Mutating a nanobody against a DUF5615 family PIN-like protein

A glutamine on one of the target's helices stood out at this site, because the nanobody's CDR2 and CDR3 both converged on it. The target was a DUF5615 family PIN-like protein from Chloroflexota. All structures and binding outcomes here came from computational prediction, with nothing measured at the bench.

Target sequence: MSAPRFLFDVHLHKEAARQLRLKGIDVLHVGDIDLQDAPDSQIMAYAIQDGRAMVTCDEGYARFHYTFAEQDITHYGIVYFRMEDQCQSISIIVREIETIAKAAADAADLQDQLWRVSL

Starting nanobody: QVQLVESGGGLVQAGDSLRLSCAASGRTFIFVSMGWFRQALGKEREFVAVIGPIPSVTYYTDSVKGRFTISRDNAKNTVYLQMNSLKPEDTAVYYCARIKRWRGDRPISESEVAYWGQGTQVTVSS

Here is the predicted structure of the unmutated complex.
């Protein structure tokens, strides 16, 4: 029923979030909610509370996935861009997030998943 | 393993206040919703209050709105229930609960509880 929703980490460019919103995808950037200086755990807690997939280039967020699985903690997805060059590219971010949003017909398809983006 | 330990229950008079505490183990407390349920003698366990990972996101059953306040201290891994203007009808065993899934603006059913505390008795005499 509900489409996936996303929260972008500080290292992803705000312009990528803007372009995705123009495509009808619900994306927040941590700067939109004044969390750009918050600890990673607080940002991740916000993503969980608001039912958003966390989009990041920081392996620390990817490691939350394994901790959550171990502790039976529900999360709404983590999308991890492994390569720093991908993280800095607006066009790659827009393309890959749009692909994920279209492939996940329901936000539940991202629930408790770690999506590692390569190439 | 998650452990939940309640404290602060007791015998009080109608109109009094009590503060319940629930200490949770582990380093993942900040990521989970926490709640309080209660069970009066001979009755089904009922939802009282829930608080999200973001402490400003809360929900209360109607009978306690304005009298009870749920809060959390993430540094201490502790959730609280401040109970003011207590009534004999509030007499129950109060249970702390770790919630598996909750995103706000609704009550919680028992099927959504991942872990229960042992409970603490609150008795309100008239």
């Amino acid at each position: 029923m509900s489409a996936p929703r996303f929260l972008f980490d500080v290292h992803l460019h705000k312009e990528a979030a803007r372009q995705l919103r123009l495509k009808g995808i619900d994306v927040l950037h941590v700067g939109d909610i004044d969390l750009q200086d918050a600890p990673d755990s607080q940002i991740m807690a916000y993503a969980i509370q608001d039912g958003r997939a966390m989009v990041t280039c920081d392996e620390g967020y990817a490691r939350f996935h394994y901790t959550f699985a171990e502790q039976d903690i529900t999360h709404y997805g983590i999308v991890y861009f492994r390569m720093e060059d991908q993280c800095q590219s607006i066009s790659i971010i827009v393309r890959e997030i749009e692909t994920i949003a279209k492939a996940a017909a329901d936000a539940a398809d991202l629930q408790d998943q770690l999506w590692r983006v390569s190439l | 393993q998650v452990q939940l330990v309640e404290s602060g229950g007791g015998l009080v008079q109608a109109g009094d206040s009590l503060r319940l505490s629930c200490a949770a183990s582990g380093r993942t407390f900040i990521f989970v919703s926490m709640g309080w349920f209660r069970q009066a003698l001979g009755k089904e366990r009922e939802f009282v209050a829930v608080i999200g990972p973001i402490p400003s996101v809360t929900y209360y059953t109607d009978s306690v709105k304005g009298r009870f306040t749920i809060s959390r201290d993430n540094a201490k891994n502790t959730v609280y229930l401040q109970m003011n203007s207590l009534k004999p009808e509030d007499t129950a065993v109060y249970y702390c609960a770790r919630i598996k899934r909750w995103r706000g603006d609704r009550p919680i059913s028992e099927s959504e509880v991942a872990y229960w505390g042992q409970g603490t008795q609150v008795t309100v005499s008239s």

Numbering is sequential along each chain, with no antibody scheme applied. The glutamine was target Gln49. Nearby, binder Phe31 lay among target Ser41, Met44, Ala45, Ile48, Phe64 and Phe68, while CDR3 ran along the target's loop residues Thr74 and Tyr76. Every mutation was in the binder, and each trial was compared with the incumbent, the best design up to that point.

Trial 1. I54L in CDR2 and R103L in CDR3 together improved predicted binding. Leu54 kept isoleucine's contacts with target Tyr46 and Gln49 and added a backbone hydrogen bond to Gln49. Arg103 had sat close to the like charge of target Arg5. Leucine removed that pairing and still touched Tyr76, though the Gly51 contact and a backbone bond to Gln49 were lost. Relief of repulsion may have helped, but neither mutation was tested alone. Both were carried forward.

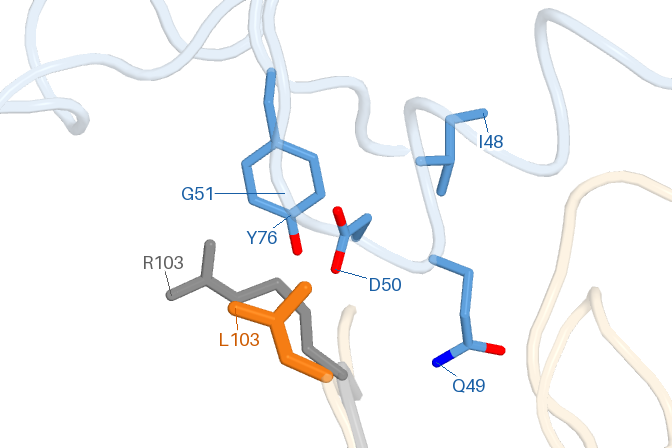
R103L near target Gln49, Gly51 and Tyr76, with the old side chain in gray, the new one in orange and target residues in blue. Throughout, dashed lines are the polar contacts of just the one model drawn; some don't hold up in repeat predictions, and the text doesn't count them.

Trial 2. With T28S in CDR1 and G52D in CDR2, the design was much less likely to bind, by the model. Thr28 had rested against target Gln71 and Ile73, and Gly52 had only grazed Gln49. The variant could not be placed reliably, so there were no new contacts to read. A charged side chain may have been hard to fit where glycine had none, but the two effects could not be separated.

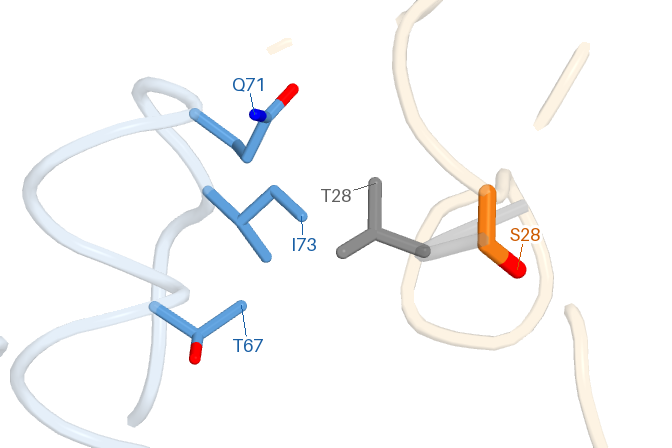
T28S near target Thr67, Gln71 and Ile73, with the variant laid onto the earlier design's pose.

Trial 3. P53Y in CDR2, with L103R and G104L in CDR3, had a strongly negative predicted effect. Pro53 had lain against target Ala45 and Gln49, Leu103 against Tyr76, and Gly104 just within reach of Gln49. No dependable binding mode emerged. The starting design had docked with Arg103, so I suspect the added bulk at 53 or 104 more than the returning arginine.

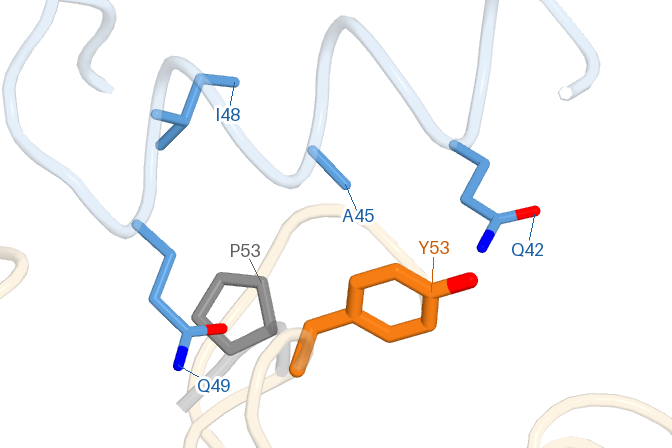
P53Y beside target Gln42, Ala45, Ile48 and Gln49.

Trial 4. D105G in CDR3 was predicted to be advantageous. Neither the aspartate nor the glycine made lasting contact with the target, so the contacts did not explain the gain. Dropping a charge or freeing the loop's backbone might have been responsible. This variant became the incumbent.

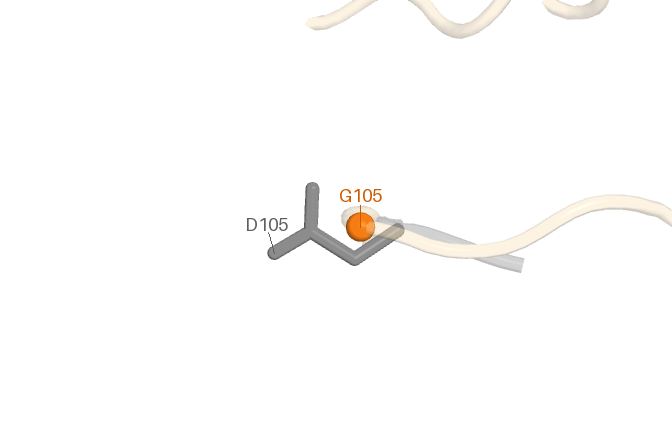
D105G, with no target residue close enough to be drawn.

Trial 5. F31L in CDR1 sharply reduced predicted binding. The phenyl ring had occupied the largely hydrophobic patch around target Met44, Ile48, Phe64 and Phe68, and with leucine the model found no trustworthy pose. Leucine is also hydrophobic, but smaller and not flat, which suggested that the patch needed the ring's size and shape.

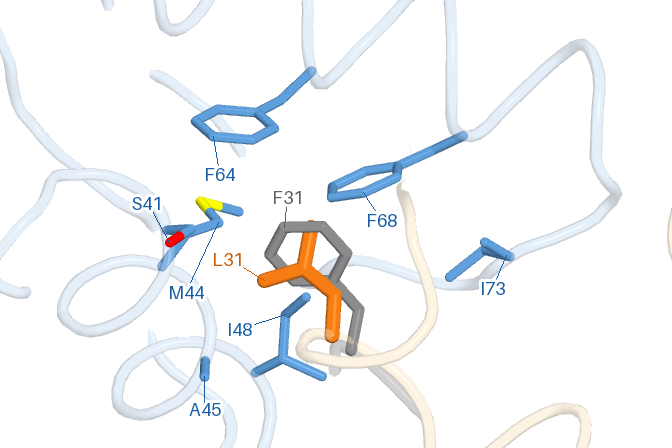
F31L among target Ser41, Met44, Ala45, Ile48, Phe64, Phe68 and Ile73.

Trial 6. Combining K100I and L103Y in CDR3 gave a design predicted to bind far more weakly. Lys100 had made a backbone hydrogen bond to target Thr74, and Leu103 had touched Tyr76. The variant's placement was too uncertain to interpret. A beta-branched isoleucine might have distorted the loop, or tyrosine might have been too large, and the trial could not distinguish these.

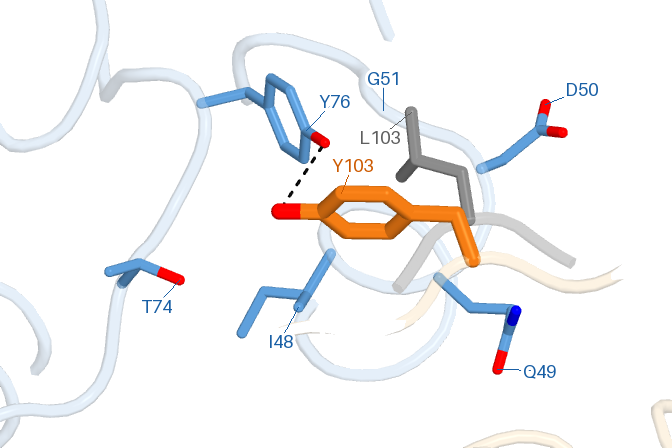
L103Y near target Gln49, Gly51, Thr74 and Tyr76.

Trial 7. R101K in CDR3 left predicted binding essentially unchanged. Lysine kept arginine's contact with target Thr74 and added a hydrogen bond to Gln111. The new bond brought no clear benefit, perhaps because a flexible polar side chain can bond to water about as well. The incumbent stayed.

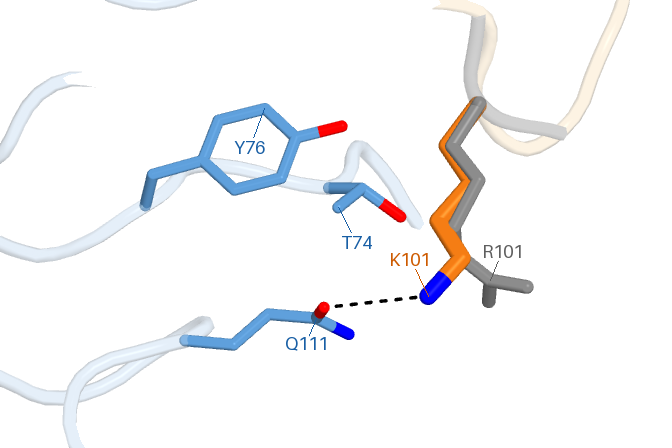
R101K beside target Thr74, Tyr76 and Gln111.

Trial 8. T28G in CDR1, P53V in CDR2 and R101Q in CDR3 produced a design predicted to bind more tightly. Thr28 had by then been hydrogen bonding to target Gln71 as well as touching it and Ile73, whereas glycine only brushed Ile73. Neighboring binder Arg27 now engaged Gln71, including through a backbone hydrogen bond, and formed a salt bridge with target Glu70. Val53 stayed against Ala45 and made a backbone hydrogen bond to Gln49, plausibly because valine has the amide hydrogen that proline lacks. Gln101 kept the Thr74 contact and bonded to Gln111, much as lysine had. No single mutation could be credited, and all three joined the incumbent.

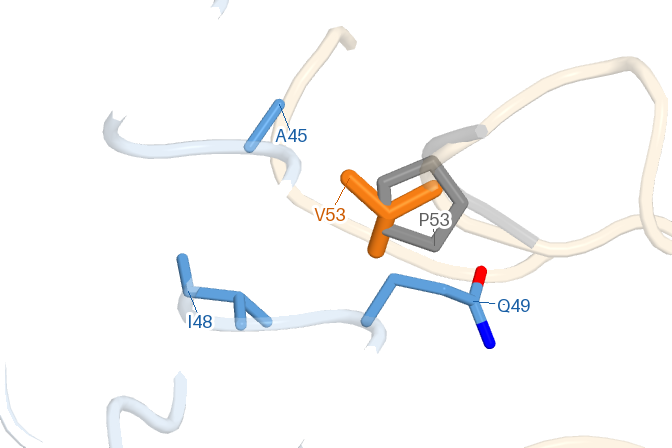
P53V beside target Ala45, Ile48 and Gln49.

Trial 9. G26H and F31Y in CDR1, together with G52D in CDR2, were predicted to be severely damaging. The glycines had been in marginal contact with target Gln71 and Gln49, respectively, while Phe31 had filled its patch, now reaching Ile73 too. The model settled on no credible complex. Tyrosine's hydroxyl may have suited those nonpolar surroundings poorly, but G52D had also been part of the loss in trial 2.

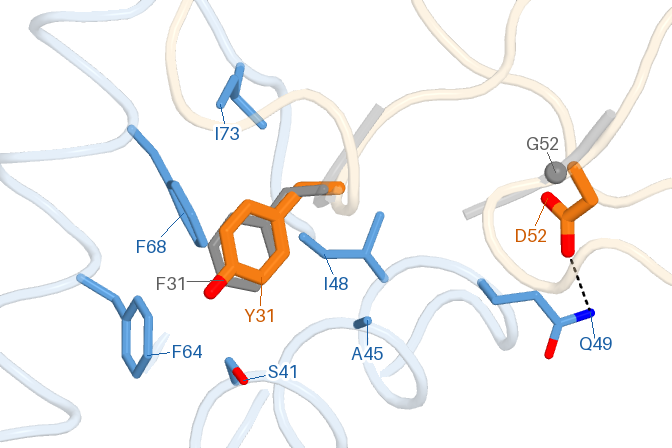
F31Y and G52D with target Ala45, Ile48, Gln49, Phe64 and Phe68.

Trial 10. After R98S in CDR3, predicted binding fell steeply. Arg98 had hydrogen bonded to the backbone of target Gln71 and Asp72, and serine had no persistent contact. Binder Arg27 also stopped resting against Gln71, and binder Tyr115 lost a hydrogen bond it had been making to Asp72. Arginine's long reach and multiple donors suit backbone carbonyls, and it appeared to steady the neighboring contacts too.

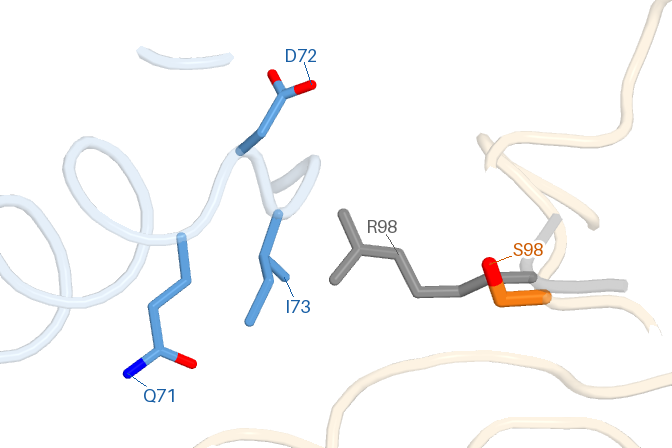
R98S near target Gln71, Asp72 and Ile73.

Trial 11. V57Q in CDR2 with Y115K in CDR3 made binding much less likely, by the model. Gln57 touched target Gln49 as valine had. Lys115, however, lost tyrosine's hydrogen bond to target Asp72 and formed no stable salt bridge in its place, despite the complementary charge. Binder Leu103 also lost a backbone bond to Gln49 that it had acquired since trial 1. The contacts pointed toward Y115K, though it was never isolated.

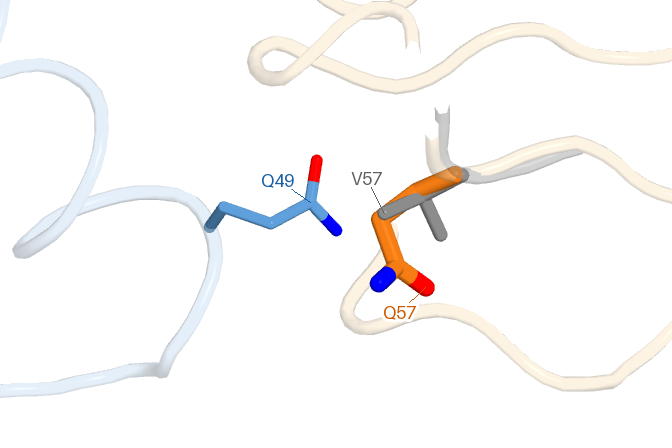
V57Q beside target Gln49.

Trial 12. R27Q in CDR1 was predicted to be tolerated, with no real change either way. Glutamine gave up the salt bridge with target Glu70 but preserved both the backbone hydrogen bond and the close contact with Gln71. The salt bridge therefore seemed to contribute little, and it was an unlikely explanation for trial 8. The incumbent kept Arg27.

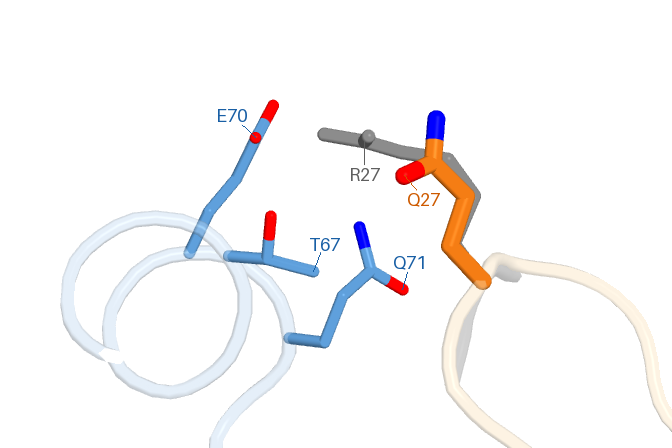
R27Q near target Thr67, Glu70 and Gln71.

Trial 13. For G52A, V53I and L54F, all in CDR2, the predicted effect was heavily negative. Ala52 grazed target Gln49 as glycine had, and Ile53 kept its backbone bond while extending its contacts to Ile48 and Gln49. Phe54 still touched Tyr46 and Gln49 but lost leucine's Ala45 contact and backbone bond to Gln49. Binder Val57 came away from Gln49, and Leu103 lost its bond there. Every substitution added bulk, which may collectively have pushed the loops out of register.

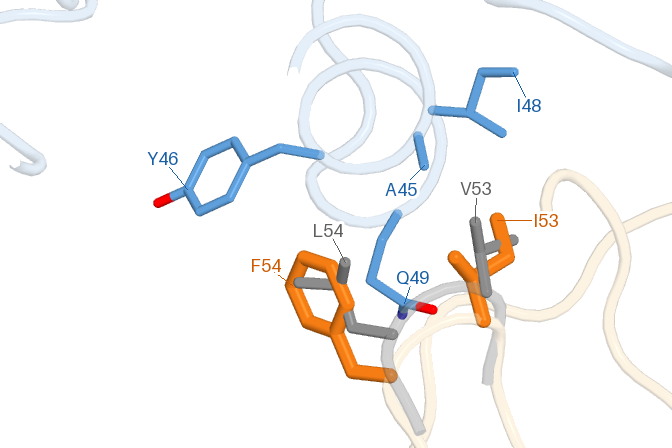
L54F and V53I against target Ala45, Tyr46, Ile48 and Gln49.

Trial 14. F31L in CDR1, plus R98K and L103D in CDR3, greatly weakened predicted binding. The original residues had held the hydrophobic patch, the target's Gln71 and Asp72 backbone, and Gln49 and Tyr76, respectively. The variant had no convincing docked position. Since F31L alone had been enough for a similar loss, little could be learned about the other mutations.

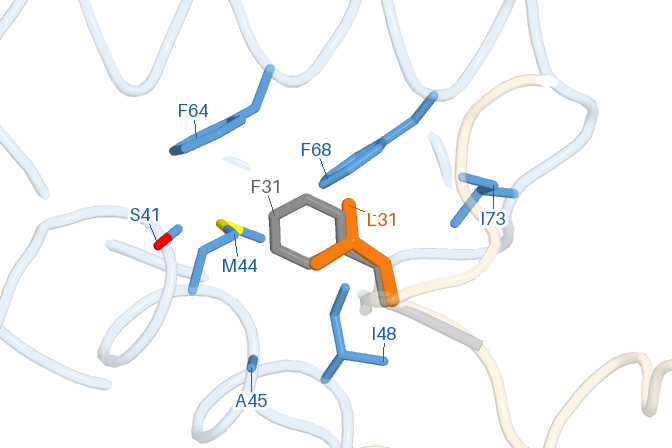
F31L among target Met44, Ile48, Phe64 and Phe68, with the variant laid onto the earlier design's pose.

Trial 15. F31L by itself, now on the incumbent from trial 8, was again predicted to be highly damaging. The ring's contacts, from target Met44 across to Phe68 and Ile73, gave way to an unresolved pose. The gains made elsewhere had apparently not lessened the dependence on Phe31.

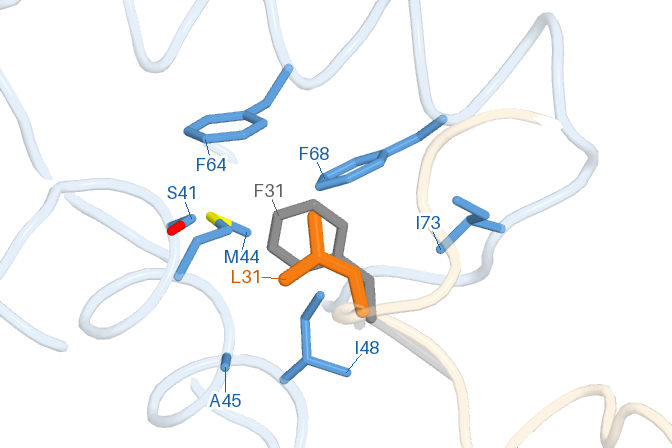
F31L with target Met44, Ile48, Phe64, Phe68 and Ile73.

Trial 16. R98Q and L103P in CDR3 yielded a design predicted to bind much more weakly. Gln98, like serine before it, failed to hold the backbone of target Gln71 and Asp72. Pro103 kept the backbone bond to Gln49 but left Tyr76, which binder Gln101 touched instead. Losing Arg98 was probably sufficient, given trial 10, although proline may have contributed.

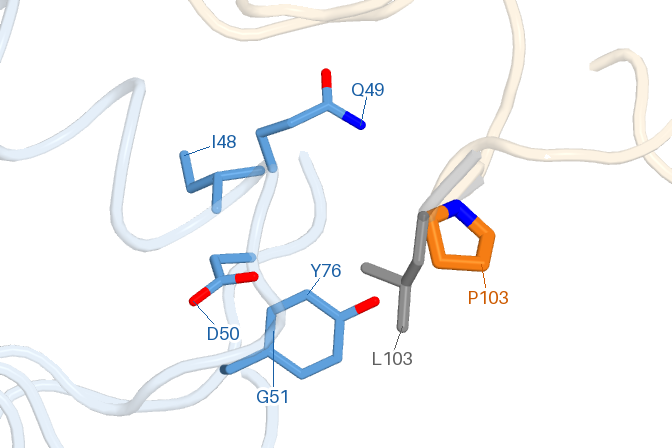
L103P near target Gln49, Gly51 and Tyr76.

The best design overall was the one from trial 8, carrying T28G, P53V, I54L, R101Q, R103L and D105G. Its modelled interface was confident, and its predicted binding was far better than that of the starting nanobody.

Final sequence: QVQLVESGGGLVQAGDSLRLSCAASGRGFIFVSMGWFRQALGKEREFVAVIGVLPSVTYYTDSVKGRFTISRDNAKNTVYLQMNSLKPEDTAVYYCARIKQWLGGRPISESEVAYWGQGTQVTVSS

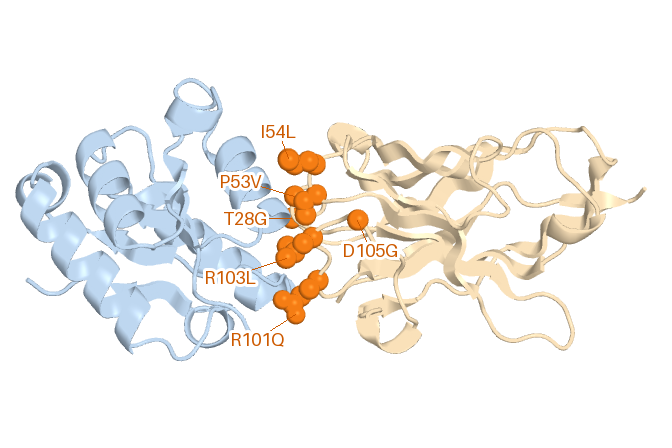
The whole final complex, with the target in pale blue, the binder in pale orange and the side chains that differ from the start as orange spheres.

For this target, the predictions most clearly favored two binder residues: phenylalanine at 31, filling the patch around target Met44, Ile48, Phe64 and Phe68, and arginine at 98, reaching the backbone of target Gln71 and Asp72. On evidence from combined mutations, they also favored modest aliphatic side chains at 53, 54 and 103, with backbone hydrogen bonds to target Gln49, and Tyr115 bonded to target Asp72. Binder position 27 accepted arginine or glutamine, and 101 accommodated several long polar residues. Glycine was preferred over aspartate at 105, for reasons the contacts did not reveal.

The predictions argued against leucine at 31 and against shortening Arg98. Less conclusively, they also disfavored putting a side chain at 52, placing aromatic bulk at 53, 54 or 103, and keeping a positive charge near target Arg5.